Student: The target is Universal stress protein F from Alphaproteobacteria: MYKKILVPMALDHGISPHTLEIAKALSAEGAEIVALHVYEMPQGSVSAYLDKDVVAEGFRAARTLLREKVSGLEGVQAEIVKGHTARTVIDFATQNKFDCIVIGSHEPGVSDYFLGSTASRVVRHAPCAVHVHRGL

The starting minibinder is: HESPAERELIRLLKRLAAVTPEDWEEIKRYEENGGDGSGDEEVRNKYIAFKELNEEMKAFFARNQQ

Modelled complex:
């Protein structure tokens, strides 16, 4: 069983009950489950071309929303990090010594899985076990 | 279920995230040239959409700070 499980999540979908069930089933007693949202920003001189307050308010609002979506989930912590989604998930898992990444299915009503996306890159490059569930 | 404000926030954040590094560089160059008519309508449209996004986000946070 895993002791530290990372669950990447989007703000519009959250963590499905099924994904959470899987993460809890894979976890050892007292395991940490961390929901991670990656806040994607253009690199470079963002302040030159966006109002700095808009960027900062966007990050704070995303963090607040993430915490709200996670607050009803027993045993789940929320984290938000700036970066590119797949790379950031991999780096966060490495730096914080996660032993499993659980990747859930796509949003309801959409049949395609975005190939060459986050899941594909995470499976190929993760520093730890990766559990991919496809829903249903 | 999401509130209307929550849905609008997510919509705005998705539009911001959709700006690729390449789009960002094009927008930066366009603005550095004074936003002149280089003749590249696609880049001008990206620039306009980006400035609109910035204003929409500013307005959203102003409404939701009260």
């Amino acid at each position: 069983m895993y002791k530290k499980i990372l669950v990447p999540m989007a703000l519009d979908h959250g963590i499905s009950p099924h994904t959470l069930e899987i993460a809890k089933a894979l976890s050892a007693e007292g395991a940490e489950i961390v929901a991670l949202h990656v806040y994607e920003m253009p690199q470079g001189s963002v302040s030159a071309y966006l109002d700095k307050d808009v960027v900062a308010e966007g990050f704070r609002a995303a963090r607040t929303l993430l915490r709200e979506k996670v607050s009803g989930l027993e045993g789940v912590q929320a984290e938000i990090v700036k970066g590119h989604t797949a790379r950031t998930v991999i780096d966060f898992a490495t730096q914080n010594k996660f032993d499993c990444i659980v990747i859930g299915s796509h949003e309801p009503g959409v049949s395609d899985y975005f190939l060459g996306s986050t899941a594909s890159r995470v499976v190929r490059h993760a520093p730890c076990a990766v559990h991919v569930h496809r829903g249903l | 279920h999401e509130s209307p404000a929550e849905r609008e926030l997510i919509r705005l954040l998705k539009r911001l995230a959709a700006v690729t590094p390449e789009d960002w560089e094009e927008i930066k160059r366009y603005e550095e040239n004074g936003g002149d008519g280089s003749g590249d309508e696609e880049v001008r449209n990206k620039y306009i959409a980006f400035k609109e996004l910035n204003e929409e986000m500013k307005a959203f946070f102003a409404r939701n700070q009260q």

Tutor: Every structure and outcome we discuss is computed, not measured.

Student: The first candidate swaps Leu16Val, Lys28Arg and Lys58Ala, one in each binder helix. Leu16 rests on target Met41 and Leu50, Lys28 grazes Ser45, and Lys58 lies against Val54.

Tutor: Predicted binding is weaker, with no reliable placement of the binder. Shorter side chains at 16 and 58 may lose hydrophobic contact.

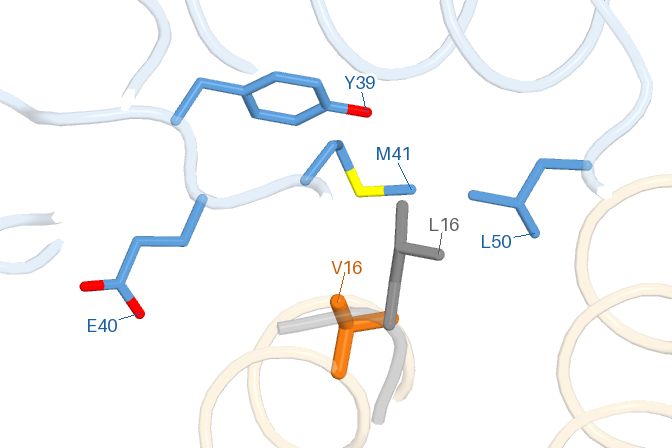
Leu16Val near target Met41 and Leu50, with the old side chain gray, the new one orange and target residues blue. Each close-up shows one of several predicted models, with close polar atoms joined by dashes; a bond that most other predictions lack is treated as absent in the text.

Student: What about Glu2Asp, Leu9Asn, Ala17Val and Phe61Leu? Glu2, near the N-terminus, pairs with target Lys69. In helix 1, Leu9 touches target Ala61 and Ala17 brushes Glu40; in helix 3, Phe61 covers target Glu57, Gly58 and Ala61.

Tutor: The modelled interface deteriorates sharply, leaving the binder's position uncertain. Both Leu9 and Phe61 meet target Ala61, so making one polar and the other smaller may undermine that patch.

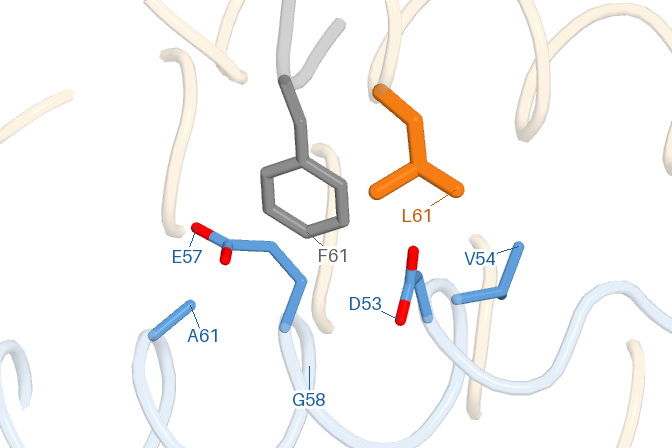
Phe61Leu beside target Glu57, Gly58 and Ala61.

Student: And Ile10Phe, Leu13Met, Val19Ile and Pro21Ser? In helix 1, Ile10 meets target Leu11, Asp12 and Leu65, while Leu13 meets Tyr39, Gly58 and Ala62. Loop residue Val19 touches target Pro42; Pro21, in helix 2, has no lasting partner.

Tutor: Predicted binding is much weaker, and no dependable complex emerges. Positions 10 and 13 may need a particular shape as well as hydrophobicity.

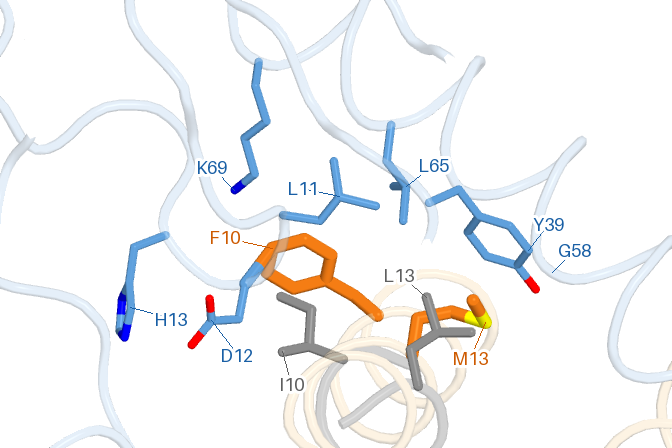
Ile10Phe and Leu13Met among target Leu11, Asp12, Tyr39 and Leu65.

Student: Next come Ser3Thr, Pro21Glu and Trp24Met. Ser3 and Pro21 lack steady partners. Trp24, in helix 2, covers target Pro42, Val46 and Leu50 and hydrogen-bonds to the Gln43 backbone.

Tutor: The modelled interface improves, making this the parent sequence. Met24 touches target Pro42, Val46 and Tyr49, Glu21 takes over the Gln43 hydrogen bond, and Thr3 stays unengaged. Dividing tryptophan's polar and nonpolar jobs between residues may help.

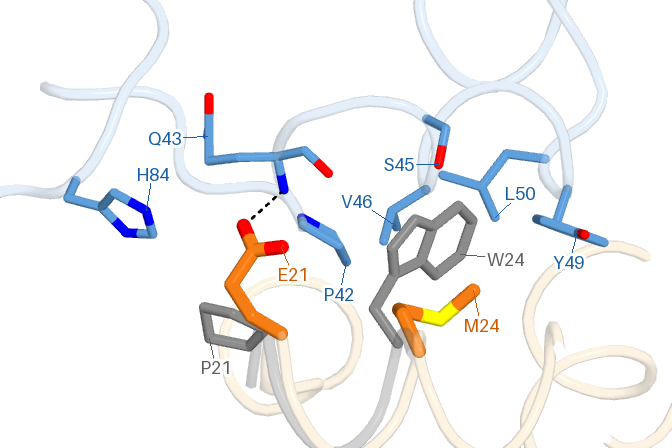
Trp24Met and Pro21Glu near target Pro42, Gln43, Val46 and Tyr49.

Student: How do Ile10Val, Leu13Val and Phe50Tyr fare? Ile10 and Leu13 reach target Leu65 and Ala62, among others; Phe50, in helix 3, lies on target Tyr49 and Leu50.

Tutor: Predicted binding becomes far weaker. Val10 loses target Leu65, and Val13 trades Gly58 and Ala62 for Leu11. Tyr50 adds hydrogen bonds to the target backbone, but these apparently cannot offset the valines' shorter reach.

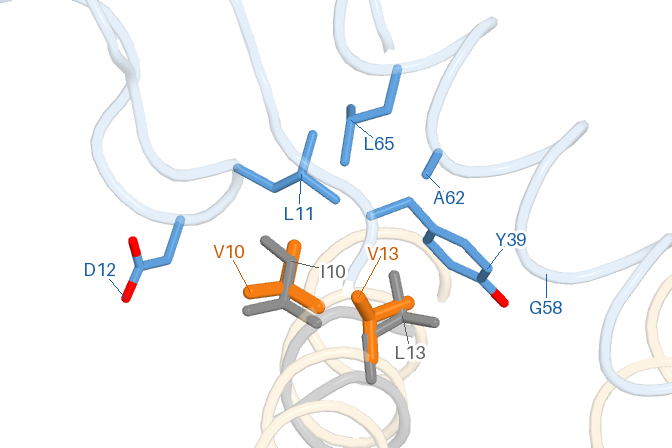
Ile10Val and Leu13Val near target Leu11, Tyr39, Ala62 and Leu65.

Student: Consider Glu21Leu and Gln65Arg. Glu21 hydrogen-bonds to the target's Gln43 backbone; Gln65, in the binder's tail, has no stable contact.

Tutor: The modelled interface deteriorates, although Arg65 forms a salt bridge with target Glu57. Leu21 still touches Gln43, but its side chain cannot hydrogen-bond, a plausible cost.

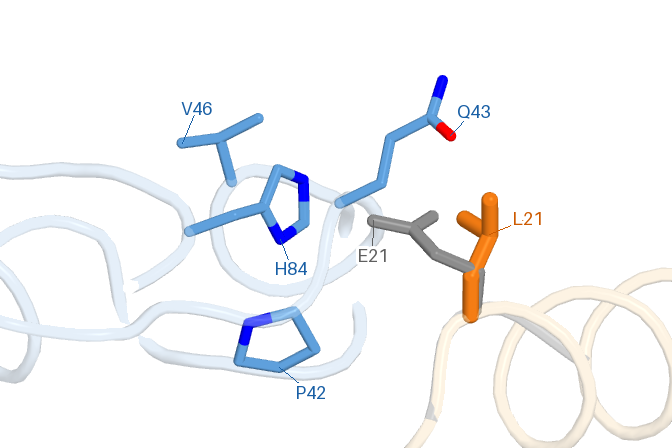
Glu21Leu beside target Pro42, Gln43 and His84.

Student: What happens with Leu13Arg, Leu16Trp, Val19Ile and Phe50Leu? Leu13 sits against target Tyr39, Gly58 and Ala62, Leu16 against Met41 and Pro42, Val19 against Pro42, and Phe50 against Tyr49 and Leu50.

Tutor: Predicted binding is far weaker, with no trustworthy arrangement. Burying a charge at 13 and crowding position 16 are possible causes.

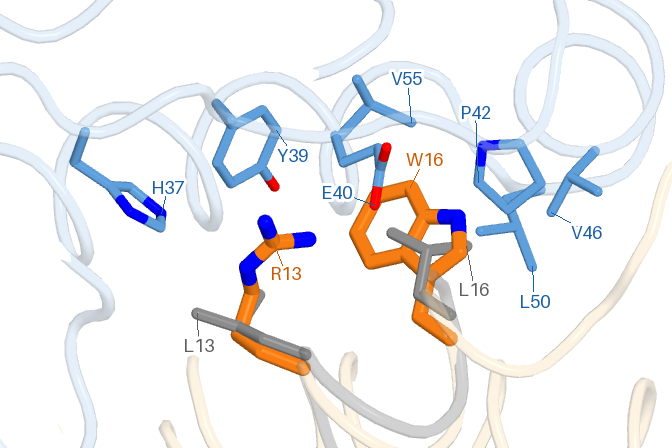
Leu16Trp and Leu13Arg near target Tyr39, Pro42 and Leu50.

Student: Take Glu21Val, Lys28Phe and Glu32Tyr, all in helix 2. Glu21 bonds to target Gln43, Lys28 leans on Tyr49, and Glu32 only skims that ring.

Tutor: These give weaker predicted binding. Phe28 keeps target Tyr49, but Val21 and Tyr32 find no steady partner. Again, the missing Gln43 hydrogen bond may matter.

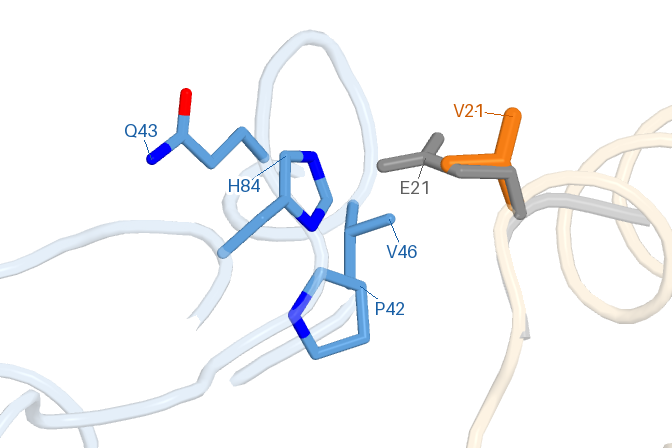
Glu21Val near target Gln43 and Val46.

Student: And Lys14Ala, Lys51Asn, Phe61Ile and Gln65Arg? Lys14, in helix 1, forms a salt bridge with target Asp12, and Phe61 covers the helix around target Gly58. Lys51, in helix 3, and Gln65 lack regular partners.

Tutor: The modelled interface deteriorates greatly, and the docking is unreliable. Alanine cannot pair with Asp12, and isoleucine may cover the surface at glycine less well than a flat ring.

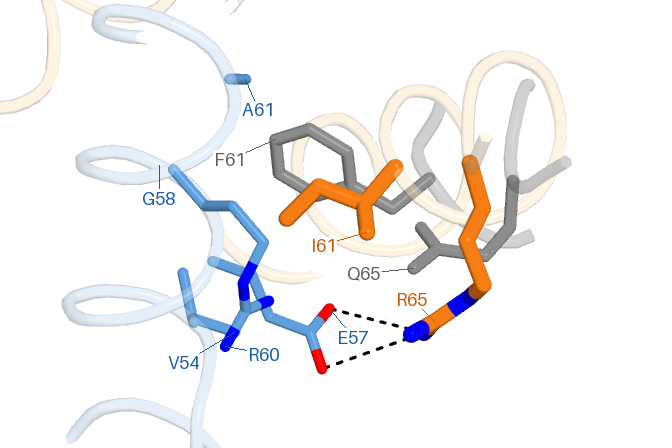
Phe61Ile and Gln65Arg near target Glu57, Gly58 and Ala61.

Student: What of Ala17Asn and Phe61Tyr? Ala17 touches target Glu40; Phe61 spans target Glu57, Gly58 and Ala61.

Tutor: Predicted binding is weaker. Asn17 only grazes its neighbours, while Tyr61 gains target Val54 and a hydrogen bond to the Gly58 backbone but leaves Ala61. The hydroxyl may displace the ring, though either swap could be responsible.

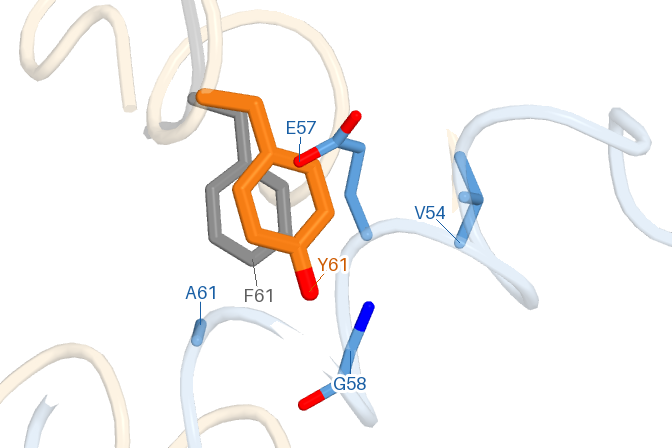
Phe61Tyr beside target Val54, Glu57, Gly58 and Ala61.

Student: Now Glu2Ile, Glu6Trp and Glu31Ile. Glu2 pairs with target Lys69. Glu6, in helix 1, touches Leu65 near the like-charged Glu68; Glu31, in helix 2, touches Tyr49.

Tutor: The modelled interface deteriorates. Trp6 contacts target Thr64 and Leu65 and hydrogen-bonds to Glu68, and Ile31 keeps Tyr49. Ile2 forfeits the salt bridge, which may outweigh those gains.

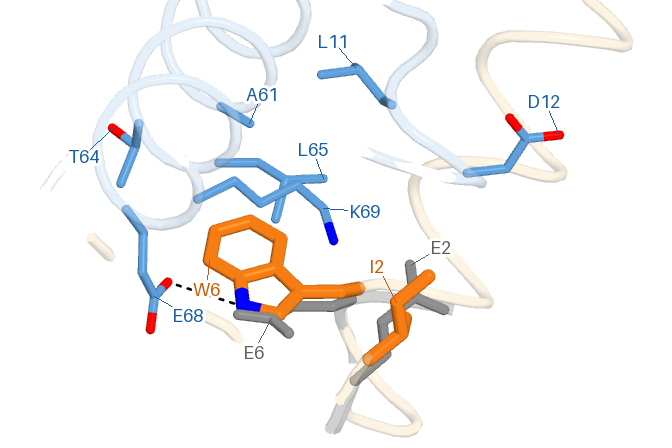
Glu6Trp and Glu2Ile near target Leu65, Glu68 and Lys69.

Student: How about Val19Ile, Asp23Glu, Asp40Ser and Asn54Gln? Val19 touches target Pro42, while Asp23 in helix 2 and Asp40 in a loop have no steady contacts. Asn54, in helix 3, touches target Leu50 and hydrogen-bonds to the Asp51 backbone.

Tutor: Predicted binding is stronger, and this becomes the parent sequence. Ile19 keeps Pro42, Gln54 keeps the hydrogen bond but leaves Leu50, and Glu23 and Ser40 remain unengaged. The contacts don't explain the gain.

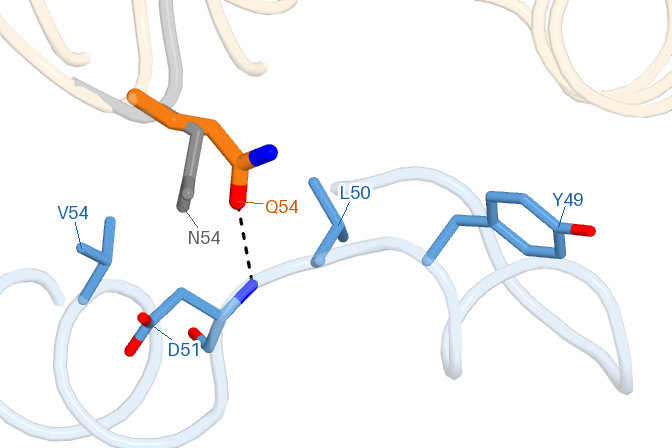
Asn54Gln near target Leu50 and Asp51.

Student: Then Glu2Lys, Ile10Val and Lys58Ala? Glu2 pairs with target Lys69, Ile10 meets Leu11, Asp12 and Leu65, and Lys58 touches Val54 and now pairs with Asp51.

Tutor: A steep deterioration of the modelled interface follows, with no convincing placement. The swaps remove the charges behind both salt bridges, and Lys2 probably repels target Lys69.

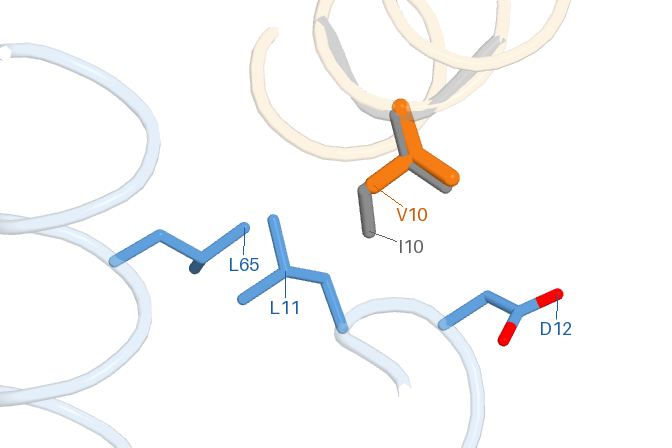
Ile10Val beside target Leu11, Asp12 and Leu65.

Student: What about Leu13Met, Glu21Met, Gln54Tyr and Gln66His? Leu13 meets target Tyr39, Gly58 and Ala62. Glu21 and Gln54 bond to the backbone at target Gln43 and Asp51, and terminal Gln66 brushes Arg60.

Tutor: Predicted binding is much weaker, and the complex is poorly defined. Disturbing those hydrogen bonds along with the fit at 13 may be too much.

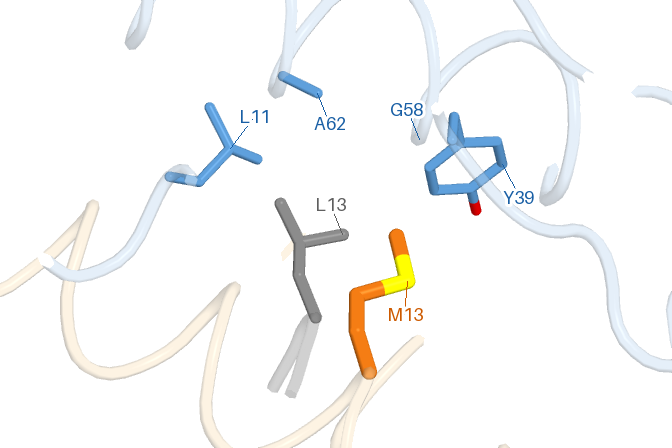
Leu13Met among target Tyr39, Gly58 and Ala62.

Student: Suppose helix 1 takes Glu6Asp, Leu16Asn and Ala17Lys. The old residues touch target Leu65, Met41 with Leu50, and Glu40, respectively.

Tutor: The modelled interface deteriorates severely, with no credible docking. Polar asparagine probably suits the greasy Met41 and Leu50 poorly, though its effect isn't isolated.

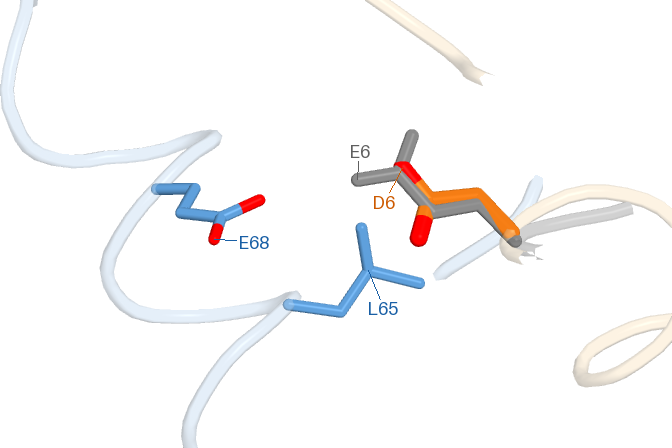
Glu6Asp near target Leu65 and Glu68.

Student: And Glu31Asp with Gln65Pro? Glu31 now makes only glancing contact with target Tyr49, and Gln65 has no steady partner.

Tutor: Predicted binding is stronger, so this is the new parent sequence. Asp31 lies against target Tyr49 and hydrogen-bonds to it, perhaps because the shorter chain positions its carboxylate better. Pro65 has no steady contact but might stiffen the tail.

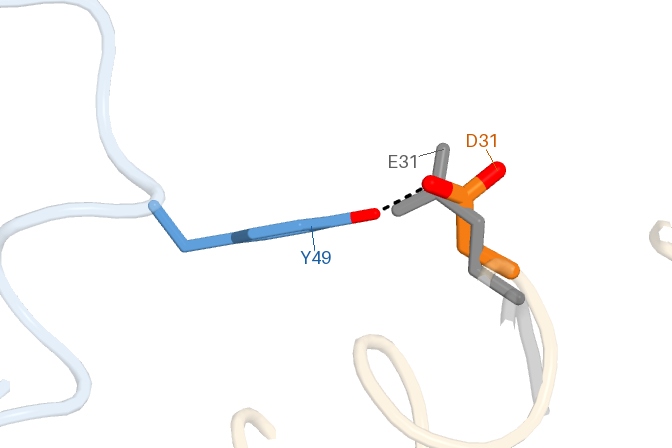
Glu31Asp beside target Tyr49.

Student: What do Leu16Ile and Ile27Val do? Leu16 touches target Met41 and Leu50; Ile27, in helix 2, skims Tyr49.

Tutor: The modelled interface deteriorates greatly. Ile16 loses target Met41, Val27 has no steady contact, and binder Ile19 and Glu21 leave Pro42. Branching nearer the backbone at 16 may unsettle this region.

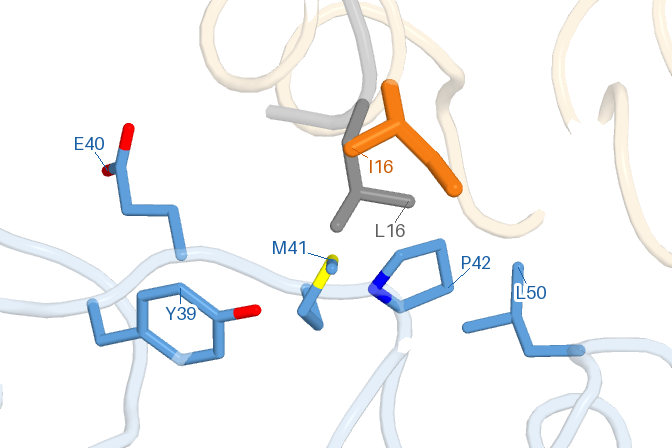
Leu16Ile near target Met41, Pro42 and Leu50.

Student: Which design is best overall?

Tutor: The one carrying Ser3Thr, Val19Ile, Pro21Glu, Asp23Glu, Trp24Met, Glu31Asp, Asp40Ser, Asn54Gln and Gln65Pro. Its modelled interface is confident and much improved over the start: HETPAERELIRLLKRLAAITEEEMEEIKRYDENGGDGSGSEEVRNKYIAFKELQEEMKAFFARNPQ

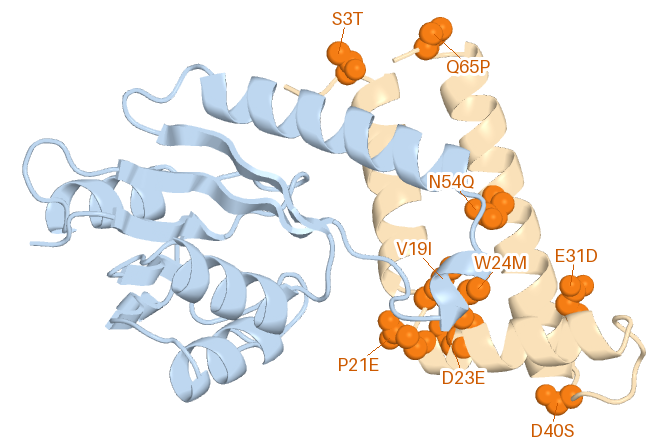
The final complex, with the target pale blue, the binder pale orange and side chains differing from the start as orange spheres.

Student: So what does this target want?

Tutor: The predictions favor closely fitting nonpolar side chains: binder Leu9, Ile10, Leu13 and Phe61 against the target helix from Gly58 to Leu65, and Leu16, Ile19, Met24 and Phe50 over the stretch from Met41 to Leu50. Around these, they favor Glu2, Lys14 and Lys58 opposite target Lys69, Asp12 and Asp51, with Glu21 and Asp31 hydrogen-bonding to target Gln43 and Tyr49.

Because the swaps come in groups, individual effects remain inferences. Still, the predictions argue against reshaping positions 10, 13, 16 and 61, even conservatively, and against trading those polar partners for hydrophobic bulk.